# A nanobody against a CHAD domain-containing protein

Our target was a CHAD domain-containing protein from Desulfosarcina ovata subsp. sediminis.

Target sequence: MATDEITETRQRLRQLSSLSKQSWIDKKLRADLHEMRFRKAIKLALLMLQRRLESGVDGPFDPVISRKLDAISVLLND

Starting nanobody, numbered sequentially along the chain: EVQLQASGGGFVQPGGSLRLSCAASGSISSLDMIGWFRQAPGKEREFVSAINISSGGGSYYADSVKGRFTISRDNSKNTVYLQMNSLRAEDTATYYCAPLAGAYNKDNEDYWGQGTQVTVSS

Computed backbone of the complex, before any changes:
């Protein structure tokens, strides 16, 4: 679940980066793409952190931390 | 993956109006942005308009269509529309809708699909 979402988010970030380089992108669209890329980069970092916690490096995944990460993800997606 | 199908093209006189539809096979919420592009014979495909699908969404237009075209979304139908007013002969083209993120890959014909023909003739 998290691993598949990590892969999807990485792919989307690469696509948006390539899109932002196109010559027909005006200033307004480029600014909004930058905001979207920033939000997805933070989401990726949170997903990767969640995966590390779920892997059991420090034991079973903590439900309190999981709920906090989900709340942050909701805020980042609007 | 969500499939997008453009429709609504046709023949119209200069100064006329048409509304194009971009219907999705499923939820469009995962697409971030949807765009309209057009290609006239002998020309490169060019950007026309785009809409941000997120809740704060913005709309974007090529300079050549600003003030004449309006992009919108029907929240209940997974459909994006392009309302084209004050049409001119130079708007004649095949119109395509696609997820905006993949638009940098111009050579993938499966990505663009068949499009819908708009013909503006006096």

Every structure and outcome you will meet here was computed, and none was measured in an experiment.

## 1. Positions 30, 32 and 33

Predicted effect on affinity, S30->W + D32->W + M33->D: strongly detrimental. The variant had no reliable pose, so let's look at what it gave up. Binder D32 had formed salt bridges with target R12 and K40, while M33 had rested against target L29, L33 and M36. Removing a paired charge and putting another into a greasy patch probably both hurt.

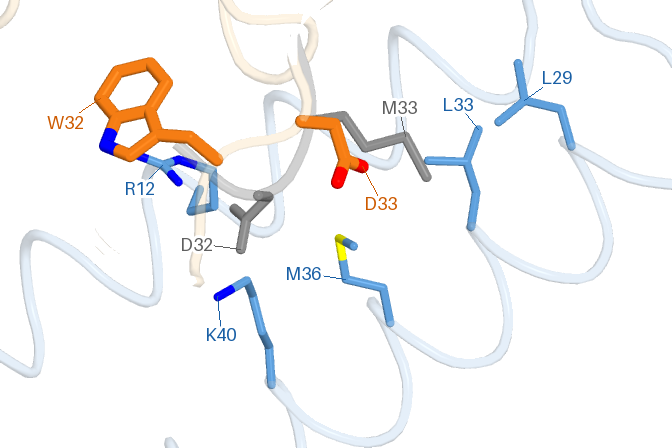
D32->W and M33->D laid onto the parent's pose near target R12, K40 and M36, with old side chains gray, new ones orange and target residues blue. Here and below, any dashes link polar atoms that lie close in one sampled model; some don't hold up in repeat predictions, and the text doesn't count them.

## 2. Positions 30, 103 and 104

With S30->H + A103->K + Y104->A, the prediction fell behind the parent sequence. Again, no pose could be trusted. In CDR3, Y104 had lain across target Q15, S18 and Q22, a span alanine cannot cover, and A103 had grazed target W24. We cannot say which mutation was responsible.

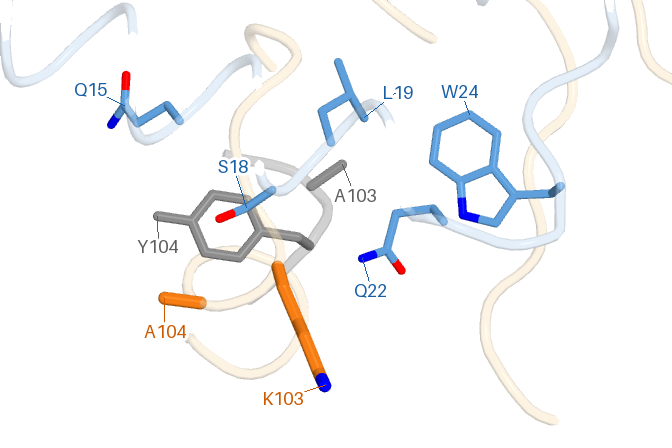
Y104->A and A103->K laid onto the parent's pose near target Q15, S18, Q22 and W24.

## 3. Positions 31 and 104

With L31->E + Y104->S, the binder's modelled hold was essentially unchanged. E31 turned a faint touch on target R12 into a salt bridge. S104 left target Q15, but kept Q22 and hydrogen-bonded to S18. Perhaps gains and losses cancelled, and the parent sequence stayed.

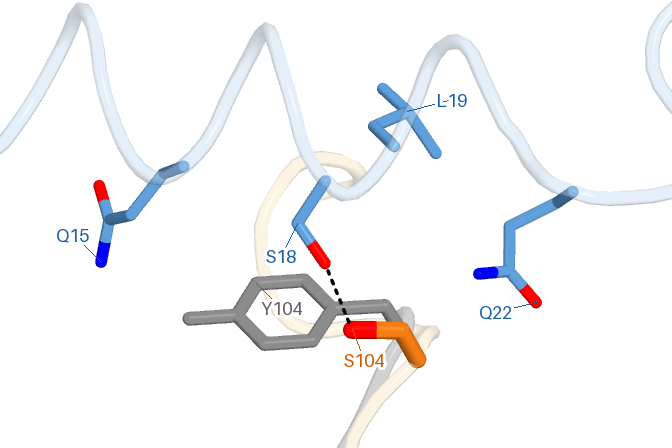
Y104->S beside target Q15, S18 and Q22.

## 4. Positions 55 and 100

The expected effect of S55->Y + L100->Y on affinity was detrimental. S55, in CDR2, had only brushed target D78, whereas L100 had packed against target L19. A bulky, polar-tipped ring may fit that hydrophobic spot poorly, but without a dependable pose this remains a guess.

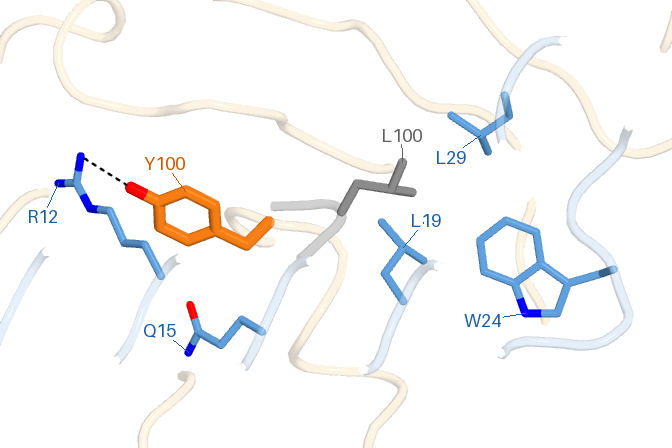
L100->Y near target L19, W24 and L29.

## 5. Positions 33, 59 and 104

M33->L + S59->R + Y104->W came out level with the parent sequence in the prediction and was not kept. Binder L33 retained only target M36, R59 lost the backbone hydrogen bond to target K28, and W104 traded target Q15 for L19. Meanwhile, binder D32 lost its bridge to target R12 but reached L16, and binder N52 settled against target M36.

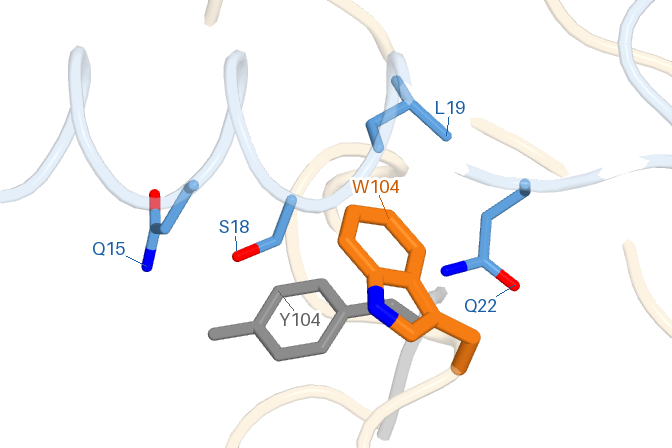
Y104->W beside target Q15, S18, L19 and Q22.

## 6. Positions 32 and 101

After D32->N + A101->L, the computed grip was about the same. L101 extended alanine's contact with target Q15 to R12 and L16. But uncharged N32 gave up the bridges to target R12 and K40 for a hydrogen bond to D78, and binder S30 and M33 lost contacts too. Better packing may have offset poorer charge pairing, and we stayed with the parent sequence.

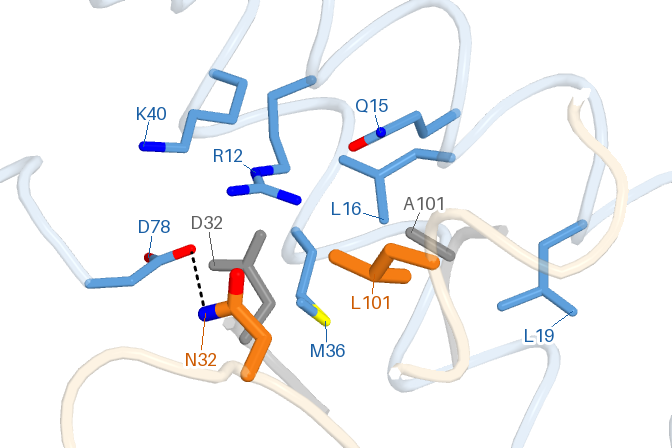
A101->L and D32->N among target R12, Q15, L16, K40 and D78.

## 7. Positions 33 and 52

Predicted effect on affinity, M33->L + N52->R: beneficial. N52 had hardly reached target M36. Arginine packed against it and formed salt bridges with target E35 and D78, despite the nearby positive charge of R39. Binder L33 kept only target M36, and binder D32 again swapped target R12 for L16.

We saw those last changes in step 5 without a gain, so arginine seems the likelier contributor, although it was not tested alone. This became the parent sequence.

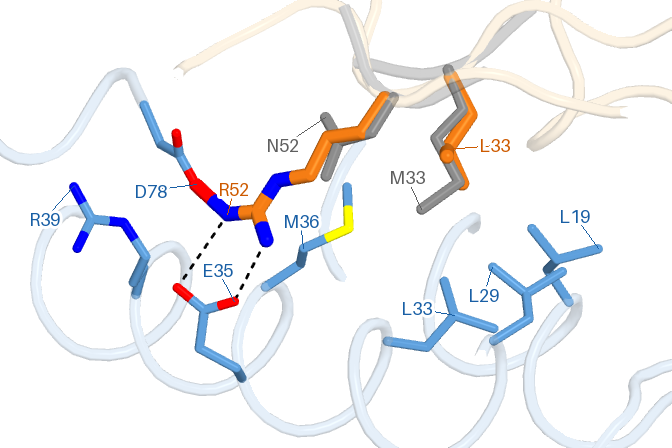
M33->L and N52->R near target E35, M36, R39 and D78.

## 8. Positions 32, 101 and 103

D32->E + A101->L + A103->L was a predicted improvement on the parent sequence. Glutamate, one carbon longer than aspartate, restored the bridge to target R12 and kept K40, though it came close to the similarly charged D78. L101 covered target R12, Q15 and L16. L103 found target Q22, while binder Y104 shifted from there to Q15.

Compare step 6: this time the extra packing came with the acid preserved, which may explain the difference. All three mutations went forward.

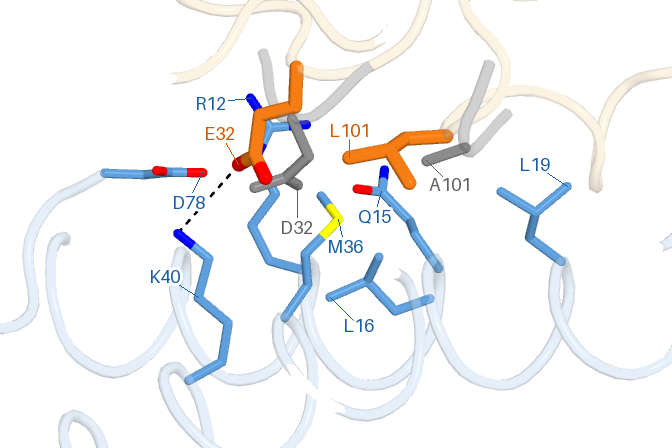
D32->E and A101->L among target R12, Q15, L16 and K40.

## 9. Positions 32 and 100

With E32->F + L100->G, the modelled hold loosened sharply. F32 still lay against target R12 and K40, but a neutral ring cannot form salt bridges. Glycine, having no side chain, abandoned the packing of L100 on target L19 and W24. Either loss could have been costly.

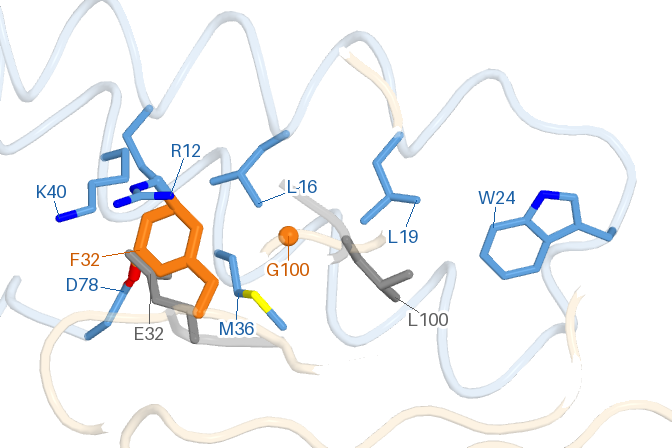
E32->F and L100->G near target R12, K40, L19 and W24.

## 10. Positions 52 and 101

For R52->H + L101->H, the expected effect on affinity was harmful. H52 stayed on target M36 but lost the bridges to E35 and D78, presumably being too short and mostly uncharged. The more polar H101 kept target R12 and Q15 but let go of L16, and binder L100 slipped off target W24.

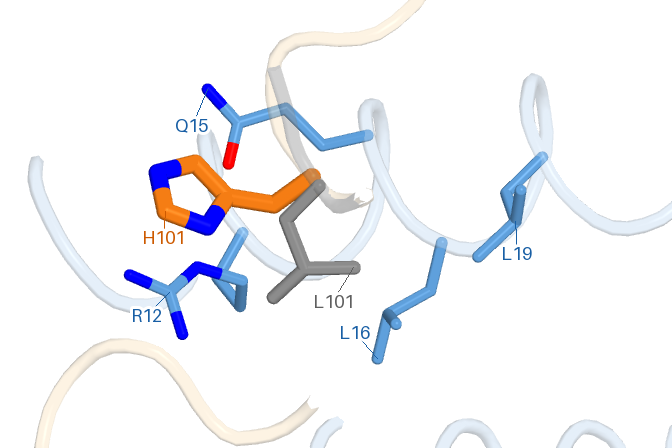
L101->H beside target R12, Q15 and L16.

## 11. Positions 52, 59 and 103

R52->T + S59->R + L103->F was predicted to match the parent sequence, and was set aside. T52 made no lasting contact, so the bridges to target E35 and D78 were gone. R59 preserved the backbone hydrogen bond to target K28, and F103 added target W24 to Q22. That aromatic packing may have compensated, so the arginine at 52 was evidently not indispensable.

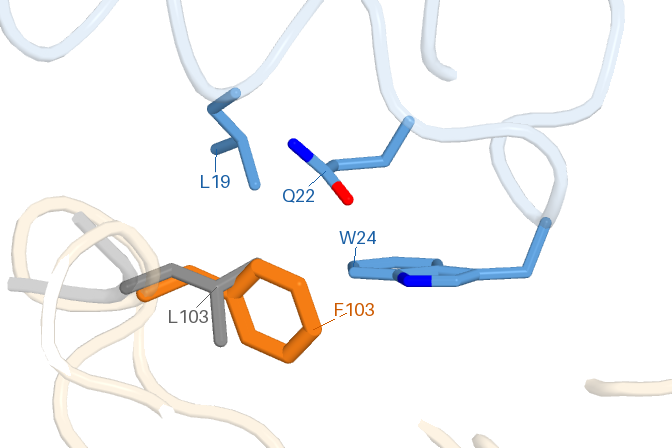
L103->F beside target Q22 and W24.

## 12. Positions 52 and 104

With R52->S + Y104->F, the computed grip weakened. Serine, like threonine, fell short of target E35, M36 and D78. F104, lacking tyrosine's hydroxyl, left target Q15, and binder L103 came away from target Q22. Unlike in step 11, no new contact appeared to make up the loss.

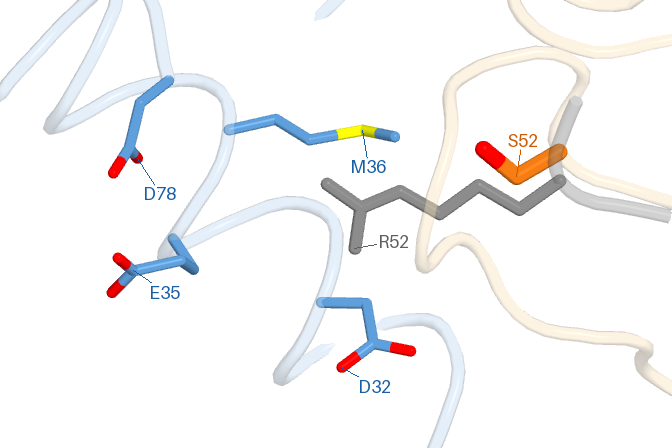
R52->S near target E35, M36 and D78.

## 13. Positions 33 and 100

Predicted effect on affinity, L33->F + L100->G: severely detrimental. F33 regained target L29 and L33, but G100 vacated target L19 and W24. Binder L101 and L103 took up contact with L19, while L101 lost target R12 and Q15, and framework F37 lost target W24. Together with step 9, this suggests that L100 helped seat CDR3 as a whole.

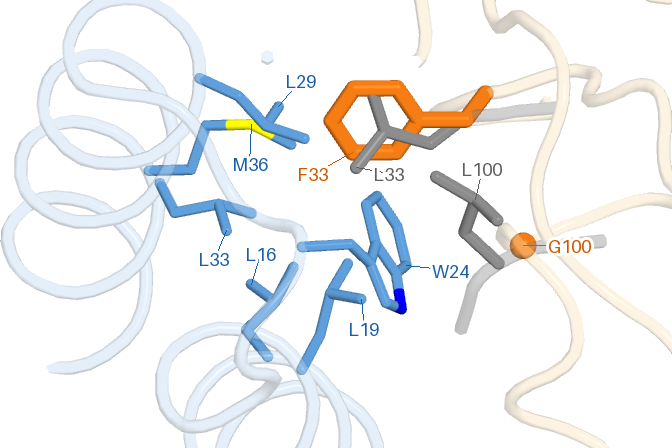
L33->F and L100->G near target L19, W24, L29, L33 and M36.

## 14. Positions 52 and 101

R52->H + L101->F was a predicted regression from the parent sequence. Histidine again forfeited the bridges to target E35 and D78. F101 added target L19 and M36 to leucine's contacts, but binder E32 lost target M36 and Y104 lost target Q15. Notice that wider coverage by one side chain did not rescue the pair.

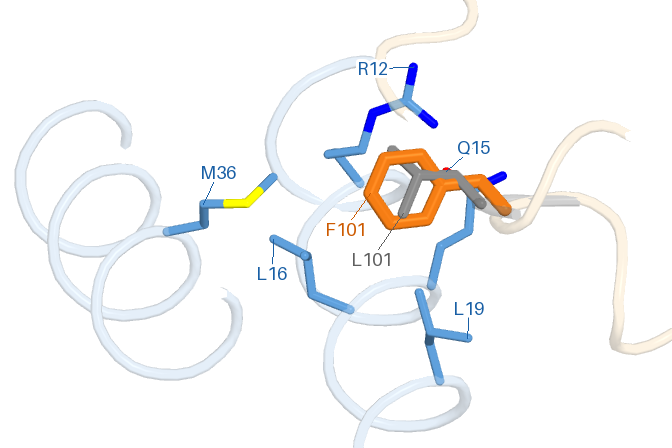
L101->F among target R12, Q15, L16, L19 and M36.

## 15. Positions 30 and 54

With S30->R + S54->A, the modelled hold tightened, giving us a new parent sequence. R30 made the same backbone hydrogen bond to target R12 as serine had. A54 still packed on target D78 but lost serine's hydrogen bond, and binder R52 sat near the positive target R39. These contacts do not explain the gain.

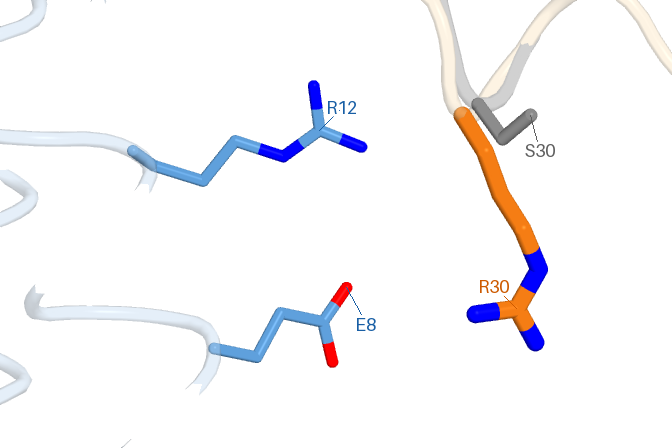
S30->R near target E8 and R12.

## 16. Positions 52 and 100

The expected effect of R52->L + L100->A on affinity was a large loss. L52 touched target M36 but had no charge to offer E35 or D78. A100 scarcely reached target L19 and missed W24. Binder L33 and A54 also lost their packing, so the damage seems to have spread beyond the mutated sites.

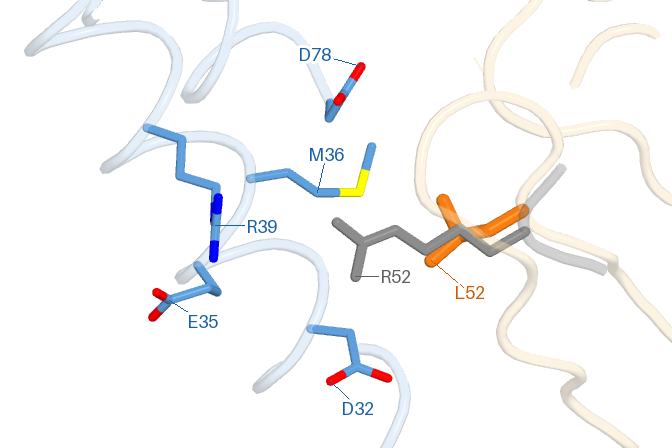
R52->L near target E35, M36 and D78.

## 17. Positions 52 and 104

R52->K + Y104->L fell below the parent sequence in the prediction. Lysine kept the positive charge, yet bridged neither target E35 nor D78 and only skimmed M36. Arginine's longer reach and broad, branched tip probably mattered. L104 also moved from target Q15 to S18, which may have contributed.

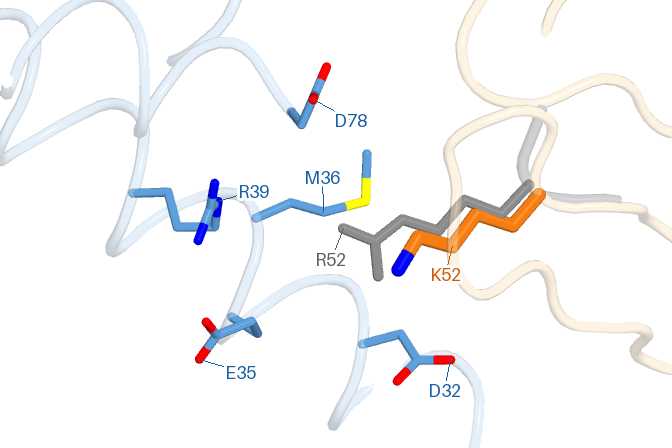
R52->K near target E35, M36, R39 and D78.

## 18. Positions 52 and 54

With R52->Y + A54->V, the computed grip became much weaker. Tyrosine retained target M36 without the salt bridges, and the branched V54 lost alanine's contact with target D78. Binder E32 also left target M36. CDR2 had apparently lost its footing on the acidic patch.

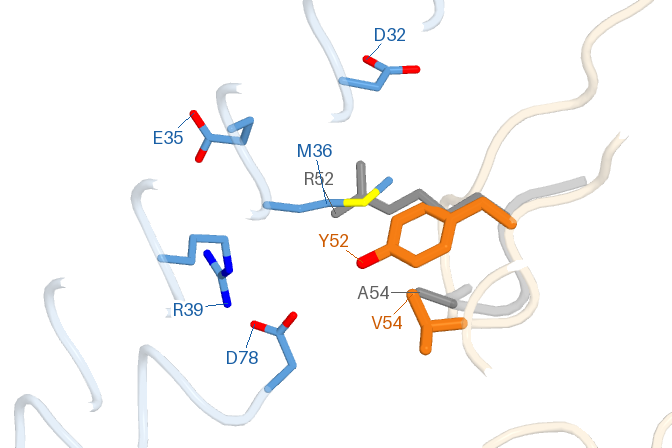
R52->Y and A54->V near target E35, M36 and D78.

## 19. Positions 101 and 103

Predicted effect on affinity, L101->F + L103->K: detrimental. F101 added target L19, but K103 lost leucine's packing on target Q22, and binder Y104 lost target Q15. That last loss also accompanied F101 in step 14, so the ring may have displaced its neighbours.

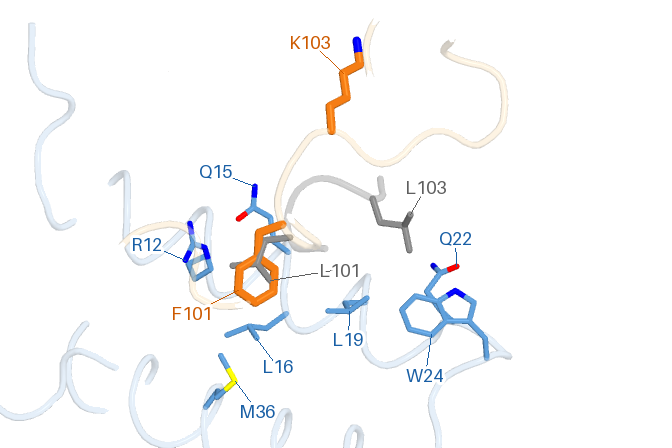
L101->F and L103->K near target Q15, L19, Q22 and W24.

## What this target wants

The best design came from step 15 and carried S30->R + D32->E + M33->L + N52->R + S54->A + A101->L + A103->L. Its predicted binding was far better than the starting nanobody's, with a confidently modelled interface.

Final sequence: EVQLQASGGGFVQPGGSLRLSCAASGSISRLELIGWFRQAPGKEREFVSAIRIASGGGSYYADSVKGRFTISRDNSKNTVYLQMNSLRAEDTATYYCAPLLGLYNKDNEDYWGQGTQVTVSS

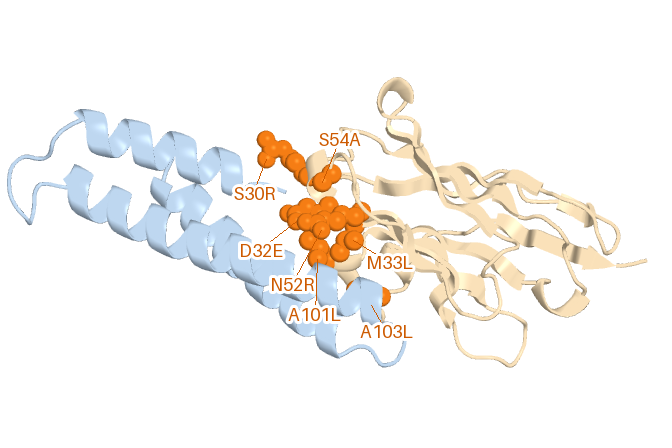
The final complex, with the target pale blue, the binder pale orange and side chains that differ from the start as orange spheres.

So what should you take away? The predictions favored an acid at binder position 32, preferably glutamate, between target R12 and K40, and arginine at 52, facing target E35 and D78. They favored leucine at 100 against target L19 and W24, leucine at 101 along R12, Q15 and L16, and hydrophobic side chains at 33, on target M36, and at 103, on target Q22. Alanine suited 54, while 104 tolerated some variety.

The framework contributed too, though it was never varied: F37 and F47 packed on target W24, and Y60 lay against target K28 and L29 and hydrogen-bonded to target D32.

Mutations always came in groups, so each preference is an inference. With that caveat, the predictions argued most strongly against shrinking L100 or putting an aromatic ring at 32. They also discouraged lysine at 103, rings at 101, and giving up R52 without compensation elsewhere.